Substitutions in an antibody Fv against a bacterial YbhB/YbcL protein

The target was a bacterial Raf kinase inhibitor-like protein of the YbhB/YbcL family. Its site consisted mostly of loops, with tryptophans, prolines and a valine offering nonpolar surface among polar and charged residues.

Target sequence: MTISSPAFQHNQSIPPKYTCDGANINPPLTISDVPEDGKSLVLIHDDPDAPVGLWIHWLLWNIDPKTTEIPENSIPKGAVEGTTSWKRTGYGGPCPPDGQHRYFFKLYTLDTKLDLPASTEKDELETAMKDSILAKAELIGLYKRR

Starting Fv: VH: QVQLQESGPGLVKPSETLSLTCTVSGFSIGGNFDHWVRQAPGKGLEWLGVIYIEDVTYYNTPFTSRLTISVDTSKNQFSLKLSSVTAADTAVYYCARAVSEDGVHWGQGTLVTVSS VL: EIVLTQSPDFQSVTPKEKVTITCRASQSVSSYLHWYQQKPDQSPKLLIKHATELLSGIPSRFSGSGSGTDFTLTINSLEAEDAATYYCQQINNLPHTFGQGTKLEIK

This is the structural model for those sequences.
Amino acid sequence: MTISSPAFQHNQSIPPKYTCDGANINPPLTISDVPEDGKSLVLIHDDPDAPVGLWIHWLLWNIDPKTTEIPENSIPKGAVEGTTSWKRTGYGGPCPPDGQHRYFFKLYTLDTKLDLPASTEKDELETAMKDSILAKAELIGLYKRR
Amino acid sequence: QVQLQESGPGLVKPSETLSLTCTVSGFSIGGNFDHWVRQAPGKGLEWLGVIYIEDVTYYNTPFTSRLTISVDTSKNQFSLKLSSVTAADTAVYYCARAVSEDGVHWGQGTLVTVSS
Amino acid sequence: EIVLTQSPDFQSVTPKEKVTITCRASQSVSSYLHWYQQKPDQSPKLLIKHATELLSGIPSRFSGSGSGTDFTLTINSLEAEDAATYYCQQINNLPHTFGQGTKLEIK
């Protein structure tokens, strides 16, 4: 299973369009080689380099396992958006207070769908996924404010 | 270098509001993670909360109903208000700024005594 | 909320000896663990960030190791100035939490 973006390559810079310095919308994402027995996908977008610790930028679950593309500024078919570290649902782009940070797009294939409300945060989502993960992949983008 | 200094009354009466200000000097305004931590006499460190930018705050669970952290960017300050204090709130209060590359910068701490 | 448990609570040690302090987290904190030193009447001083990264200006006798739930601070050749209380802090989750502290005294 792989996750990539037509807008930036793995370990390369995220264009400002997808950050707090631009339109602040999700980048386009491409998904391939999802396990045939997958029932749903989960996407976790986070910053492990924030000085406060891990900062959650986007949470999605119940993505259709046949999804091959997520267009920019869009919610994947059937998906639920969870509550991020910004205390709201939906994508919040890279906005590092200082330095260059790594921004992860972590993709998981689950053997089940999840019955969780939009108020769900990262810890509860990860607890619900724990024994259902069939595969995982990641894409890393870099960003530094100007 | 970034320097932080706590200021405010050293004595607060029970049931009143404890109010402290942290003044940041030697570096830029805004976009940082600013924390409050306290330490009761002879006890360990207790994290109180954090503010990021001017509007995203997280408070430690026991304090969610009593604690407010705020920022005044024009004065390069951030503040703590703790309502309905008791003797259990007697502590040294520290402000701190977390920075990705430098770690954490701490103020000197200020003792606040809650007593009638 | 993540609870951090340090061991020992207190240790009296001879100069030049190796000292090991442990911190156990109630759940995984990955590498998001800091170590602080605090001397009497002083602010905490960050020694090690992210479990293993020694801050600039901290003596090389200090080192950190571990990930997940089990972490260790090591002082290889203890000096008299290392008499202090040591705290671990997790920054994986909000709210942040500190361990209860480990007090070191030099004989």

All structures and outcomes were computed rather than measured, with each substitution judged from its predicted interface. Numbering runs sequentially along each chain, not by an antibody scheme. Binder residues are marked heavy or light, and unmarked residues belong to the target.

In the starting model, heavy CDR2 lay against Trp55 and Trp86, heavy Phe33 touched Pro51, Val52, Trp55 and Pro97, and heavy Ser100 hydrogen-bonded to Asp98 and His101. Light CDR3 gathered around Val52, and light Asn93 bonded to Asp123. Each round modified the incumbent, the best design so far, and was compared with it.

Round 1 made heavy Y58D. The tyrosine had rested against Trp55, Ser85 and Lys87 and hydrogen-bonded to the Ser85 backbone. Computed binding fell sharply, and the starting design stayed. The variant could not be placed reliably, probably because a short, charged side chain could not replace the ring's packing.

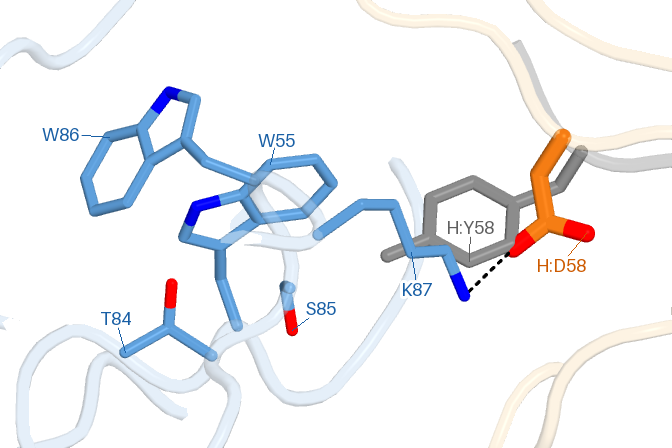
Heavy Y58D near Trp55, Ser85 and Lys87, with the old side chain gray, the new one orange and target residues blue. In every panel, a dashed line is a polar contact in that particular model; the text follows the consensus of the predictions, so the two can differ.

Round 2 combined heavy E54F/light L94F. The glutamate had made no lasting contact, while the leucine had touched Val52. The pair outperformed the start in silico and became the incumbent. Heavy Phe54 met Cys20 and Trp86, and light Phe94 reached both Val52 and Trp55. Added packing on the tryptophans plausibly outweighed a new approach of like charges, heavy Glu101 and Asp98, although the round did not separate the two substitutions.

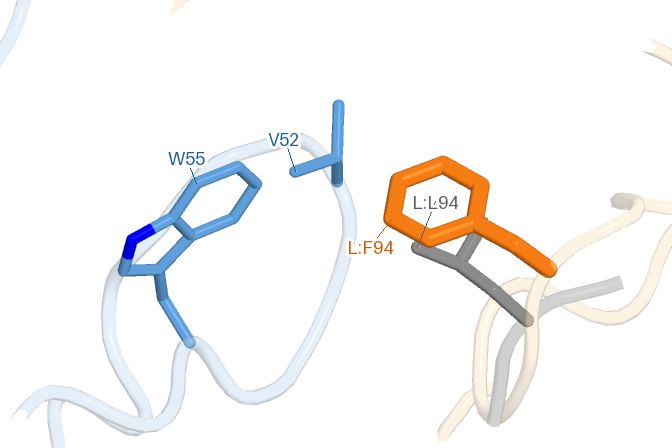
Light L94F beside Val52 and Trp55.

Round 3 tried heavy Y52R, replacing a tyrosine that touched Trp55 and Trp86 and bonded to the Cys95 backbone. It ranked about level and was not adopted. Arginine reproduced those contacts, presumably because it too offers a flat group that donates hydrogen bonds. Elsewhere, heavy Ile29 and heavy Gly30 reached Arg145, while heavy Phe54 left Cys20.

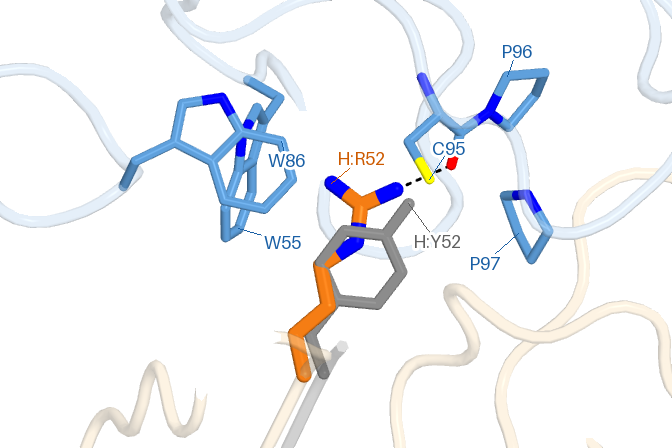
Heavy Y52R among Trp55, Trp86 and Cys95.

Round 4 introduced light F94S where the ring had covered Val52 and Trp55. The variant scored below the incumbent. Serine made no stable contact, light His96 lost its bond to the Val52 backbone, and heavy Phe54 lost Cys20. A bulky nonpolar residue here seemed to support neighbouring contacts as well as its own.

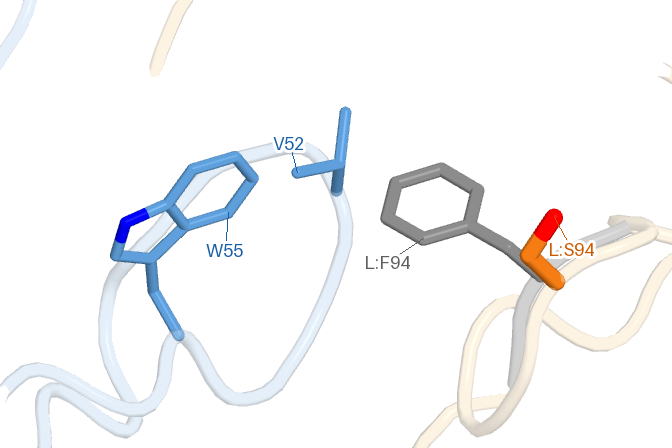
Light F94S with Val52 and Trp55.

Round 5 paired heavy G31E/F54G. The glycine had grazed Pro97, and the phenylalanine had lain against Cys20 and Trp86. Computed binding went down. Heavy Glu31 formed a salt bridge with Arg145, but heavy Gly54 held no contact and heavy Ile53 lost Cys95. The new charge pair apparently did not repay the lost packing, though either substitution could have contributed.

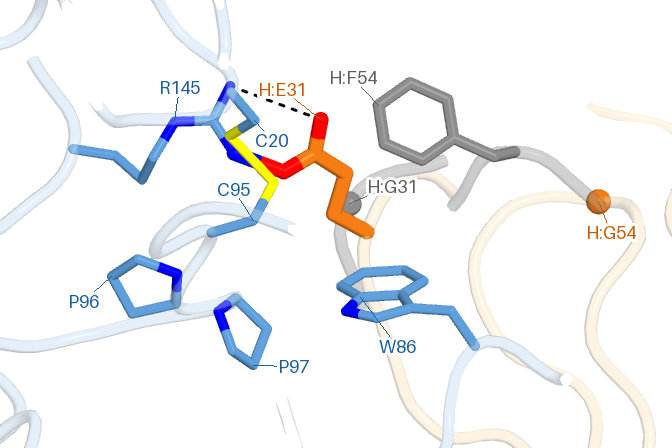
Heavy G31E/F54G with Cys20, Trp86, Pro97 and Arg145.

Round 6 made heavy T57Q/light F94S. The threonine had bonded through its backbone to Lys87, and the phenylalanine had touched Val52 and Trp55. The pair ranked far worse. Glutamine kept the backbone bond, but the serine disengaged and light His96 again lost its bond. Heavy Tyr58 also left Trp55, while heavy Val99 gained Asp98. Since the serine alone had cost less, glutamine probably added to the damage.

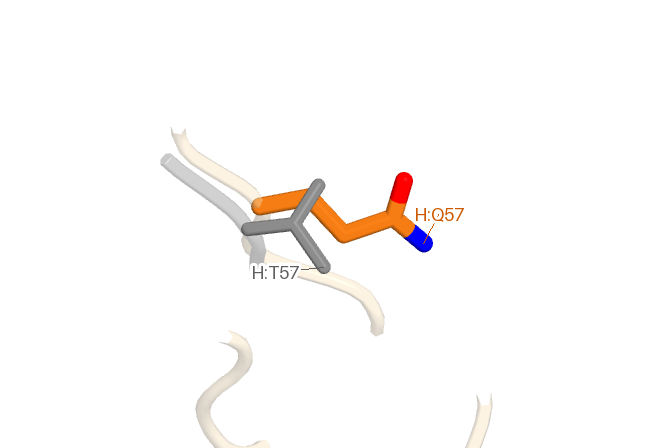
Heavy T57Q, with no target residue near enough to be drawn.

Round 7 tested heavy Y58G, removing the side chain that contacted Trp55, Lys87 and the Ser85 backbone. The substitution was predicted to be severely damaging. No dependable arrangement of the complex emerged, which suggested, as aspartate had, that the ring helped anchor the interface.

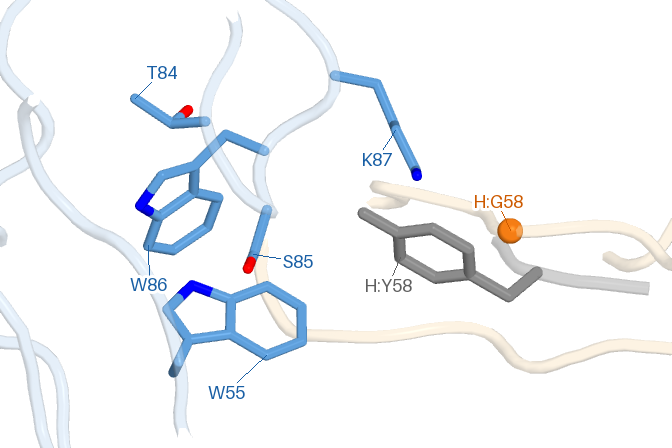
Heavy Y58G near Trp55, Ser85 and Lys87.

Round 8 joined heavy V56Y/light Y32Q. The valine had sat against Trp55 and Trp86, and the tyrosine against Gly53. The variant underperformed badly in silico, and its position on the target was uncertain. Crowding at the tryptophans and loss of the light-chain ring were both possible causes.

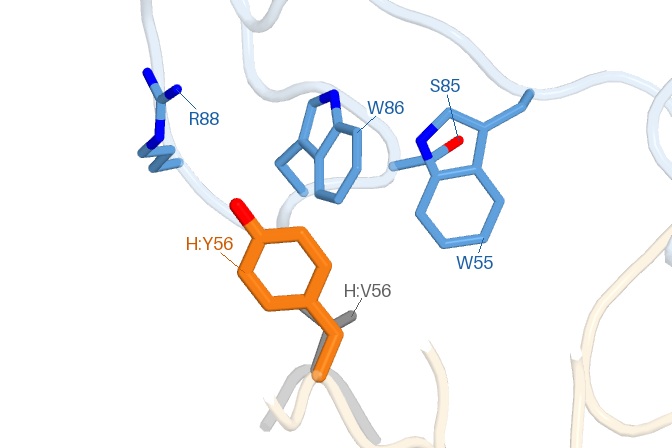
Heavy V56Y laid onto the earlier design's pose, with Trp55, Ser85, Trp86 and Arg88.

Round 9 made heavy Y58F/light S31K. The tyrosine had touched Trp55 and Lys87 and bonded to Ser85, whereas the serine had no regular partner. The pair ranked worse. Phenylalanine packed against all three target residues without the hydrogen bond, and lysine found no partner. The cost could have come from the missing hydroxyl, the added charge or their combination.

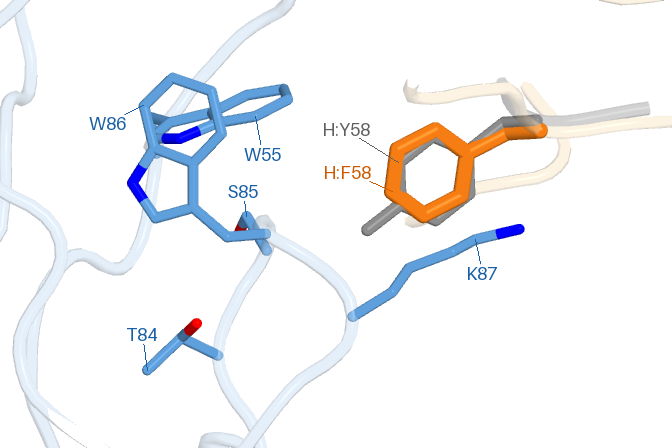
Heavy Y58F beside Trp55, Ser85 and Lys87.

Round 10 combined heavy Y58P/light I91V, changing the same tyrosine and an isoleucine that lay against Val52. Computed binding dropped steeply, and the model gave no trustworthy complex. Proline removes the aromatic ring and constrains the backbone, making it a likely cause, but the valine's share was not isolated.

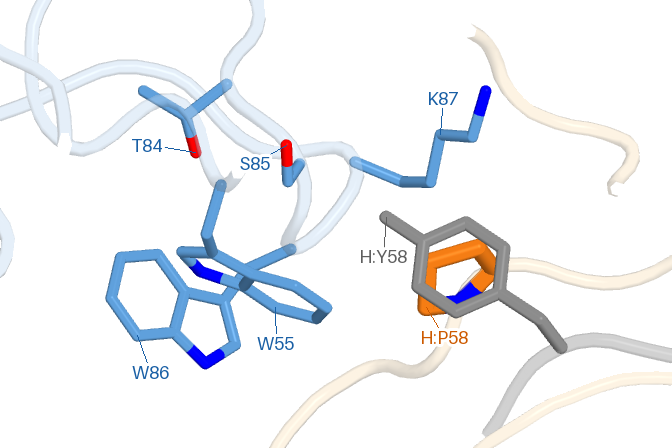
Heavy Y58P with Trp55, Ser85 and Lys87.

Round 11 put light Y32H in place of the ring resting on Gly53. It scored below the incumbent. Histidine only brushed Pro48 and Gly53, and heavy Phe54 lost Cys20, although heavy Glu101 gained Gly99. The smaller, more polar ring probably covered this target loop less well.

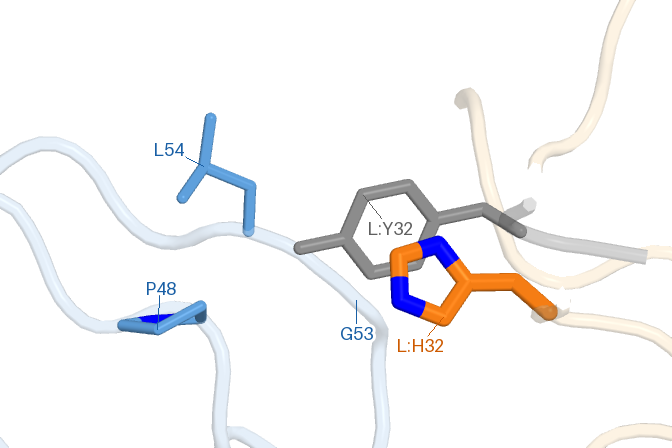
Light Y32H near Pro48, Gly53 and Leu54.

Round 12 paired heavy I53G/Y58F. The isoleucine had touched Trp86 and Cys95, and the tyrosine Trp55, Ser85 and Lys87. The variant ranked far worse. Heavy Phe58 retained the packing without the hydrogen bond, but heavy Gly53 disengaged and heavy Phe54 lost both Cys20 and Trp86. Glycine may have loosened this part of the loop, though it was not tested alone.

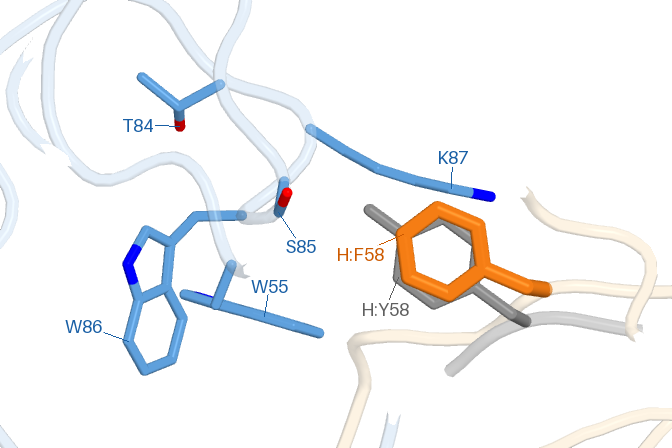
Heavy Y58F alongside Trp55, Ser85, Trp86 and Lys87.

Round 13 tried light I91L at a point of contact with Val52. It underperformed in silico. Leucine still touched Val52, so the contacts did not explain the decline.

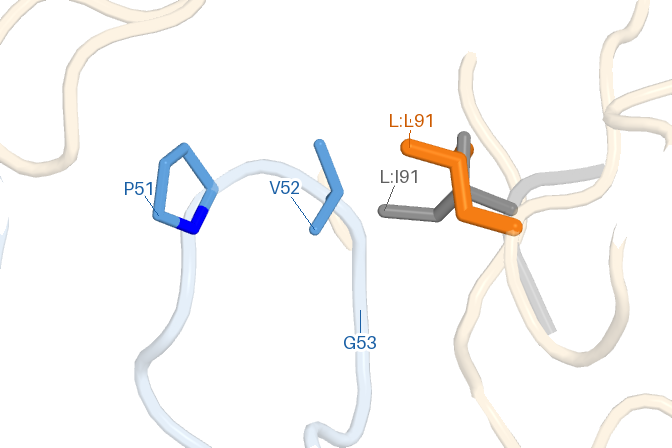
Light I91L beside Pro51, Val52 and Gly53.

Round 14 made heavy V99G in CDR3, where the valine had only skimmed Pro51 and Asp98. Computed binding went up, and the variant became the incumbent. Glycine touched those residues just as lightly, but heavy Ser100 now packed against Asp98 and heavy Glu101 against Gly99. Removing a branched side chain may have let the loop settle closer.

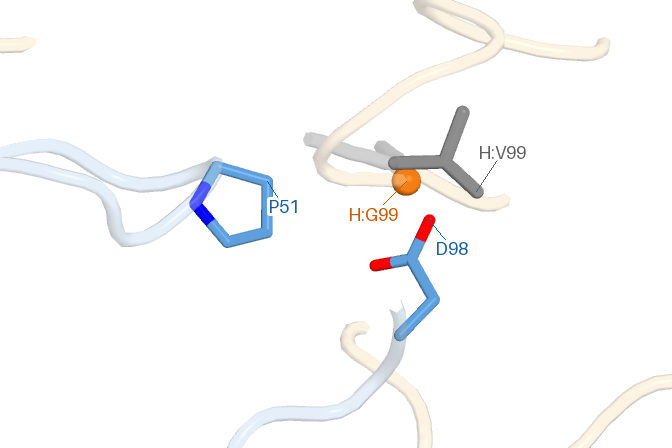
Heavy V99G with Pro51 and Asp98.

Round 15 combined heavy A98S/D102T. The alanine had made marginal contact with Pro51, and the aspartate with the target's Asp98. The pair scored above the incumbent and replaced it. Heavy Ser98 grazed Pro51 and Val52, and heavy Thr102 made a backbone hydrogen bond to Asp98, while heavy Ser100 lost its packing there. Relief of repulsion between the aspartates was a plausible reason, but neither substitution was tested separately.

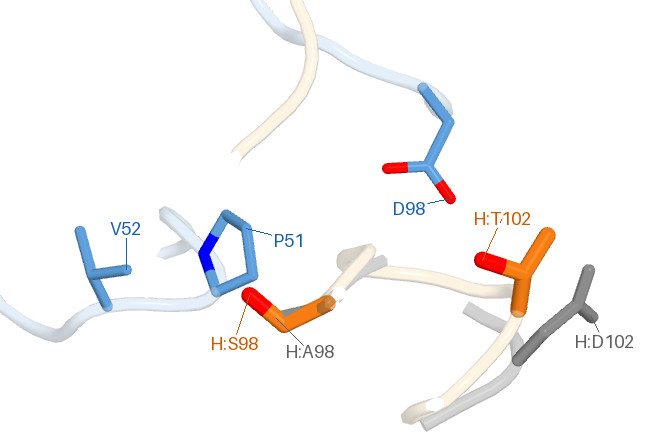
Heavy A98S/D102T near Pro51, Val52 and Asp98.

Round 16 tested heavy Y58F alone, at the tyrosine that packed against Trp55, Ser85 and Lys87 and bonded to the Ser85 backbone. It was predicted to be tolerated, ranking about level, and the incumbent stayed. The ring kept its packing, and heavy Tyr52 gained Pro97. The hydroxyl thus seemed dispensable here, casting suspicion on the partner substitutions of rounds 9 and 12, although those had used an earlier incumbent.

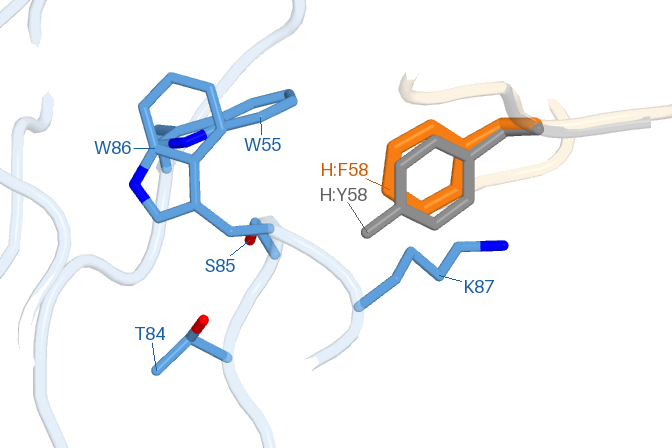
Heavy Y58F with Trp55, Ser85 and Lys87.

Round 17 made heavy F54M/T102Y. The phenylalanine had touched Trp86, and the threonine's backbone had bonded to Asp98. Computed binding was essentially unchanged, and the incumbent was retained. Methionine made no lasting contact and heavy Ile53 lost Cys95, while tyrosine kept the backbone bond and added packing against Asp98. A loss and a gain may have cancelled.

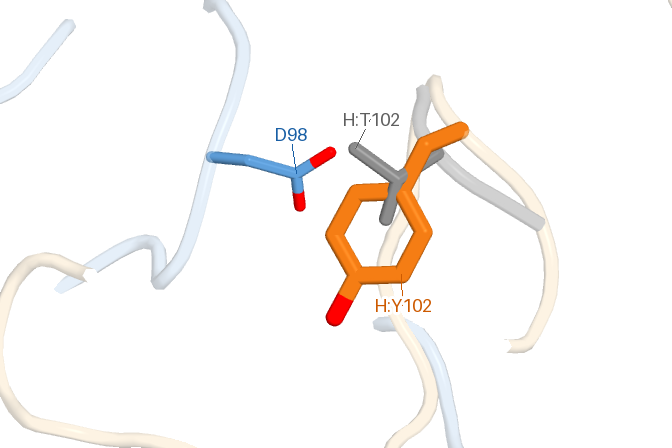
Heavy T102Y beside Asp98.

The best design came from round 15. It carried heavy E54F/A98S/V99G/D102T and light L94F, ranked far better than the start and had a confidently predicted interface.

Final Fv: VH: QVQLQESGPGLVKPSETLSLTCTVSGFSIGGNFDHWVRQAPGKGLEWLGVIYIFDVTYYNTPFTSRLTISVDTSKNQFSLKLSSVTAADTAVYYCARSGSETGVHWGQGTLVTVSS VL: EIVLTQSPDFQSVTPKEKVTITCRASQSVSSYLHWYQQKPDQSPKLLIKHATELLSGIPSRFSGSGSGTDFTLTINSLEAEDAATYYCQQINNFPHTFGQGTKLEIK

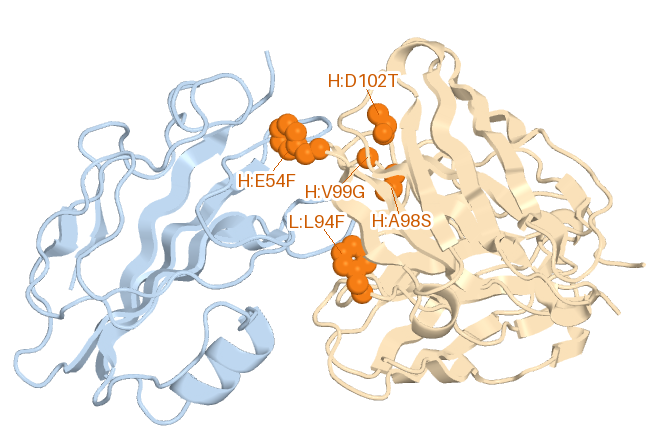
The whole final complex, with the target pale blue, the binder pale orange and side chains that differ from the start as orange spheres.

The predictions favored broad nonpolar cover of Val52, Trp55 and Trp86. That meant an aromatic ring at heavy 58, with or without a hydroxyl, and a large hydrophobic residue at light 94. The best designs also kept heavy Ile53, heavy Val56 and a nonpolar residue at heavy 54, although these positions changed only in paired substitutions. Heavy 52 accepted tyrosine or arginine, whereas light 32 preferred tyrosine to histidine and light 91 preferred isoleucine to leucine. Near Asp98, the models favored glycine at heavy 99 and, together with heavy Ser98, an uncharged residue at heavy 102. They disfavored aspartate, glycine or proline in place of the heavy 58 ring, serine at light 94, and variants that traded the packing around Trp86 for glycine.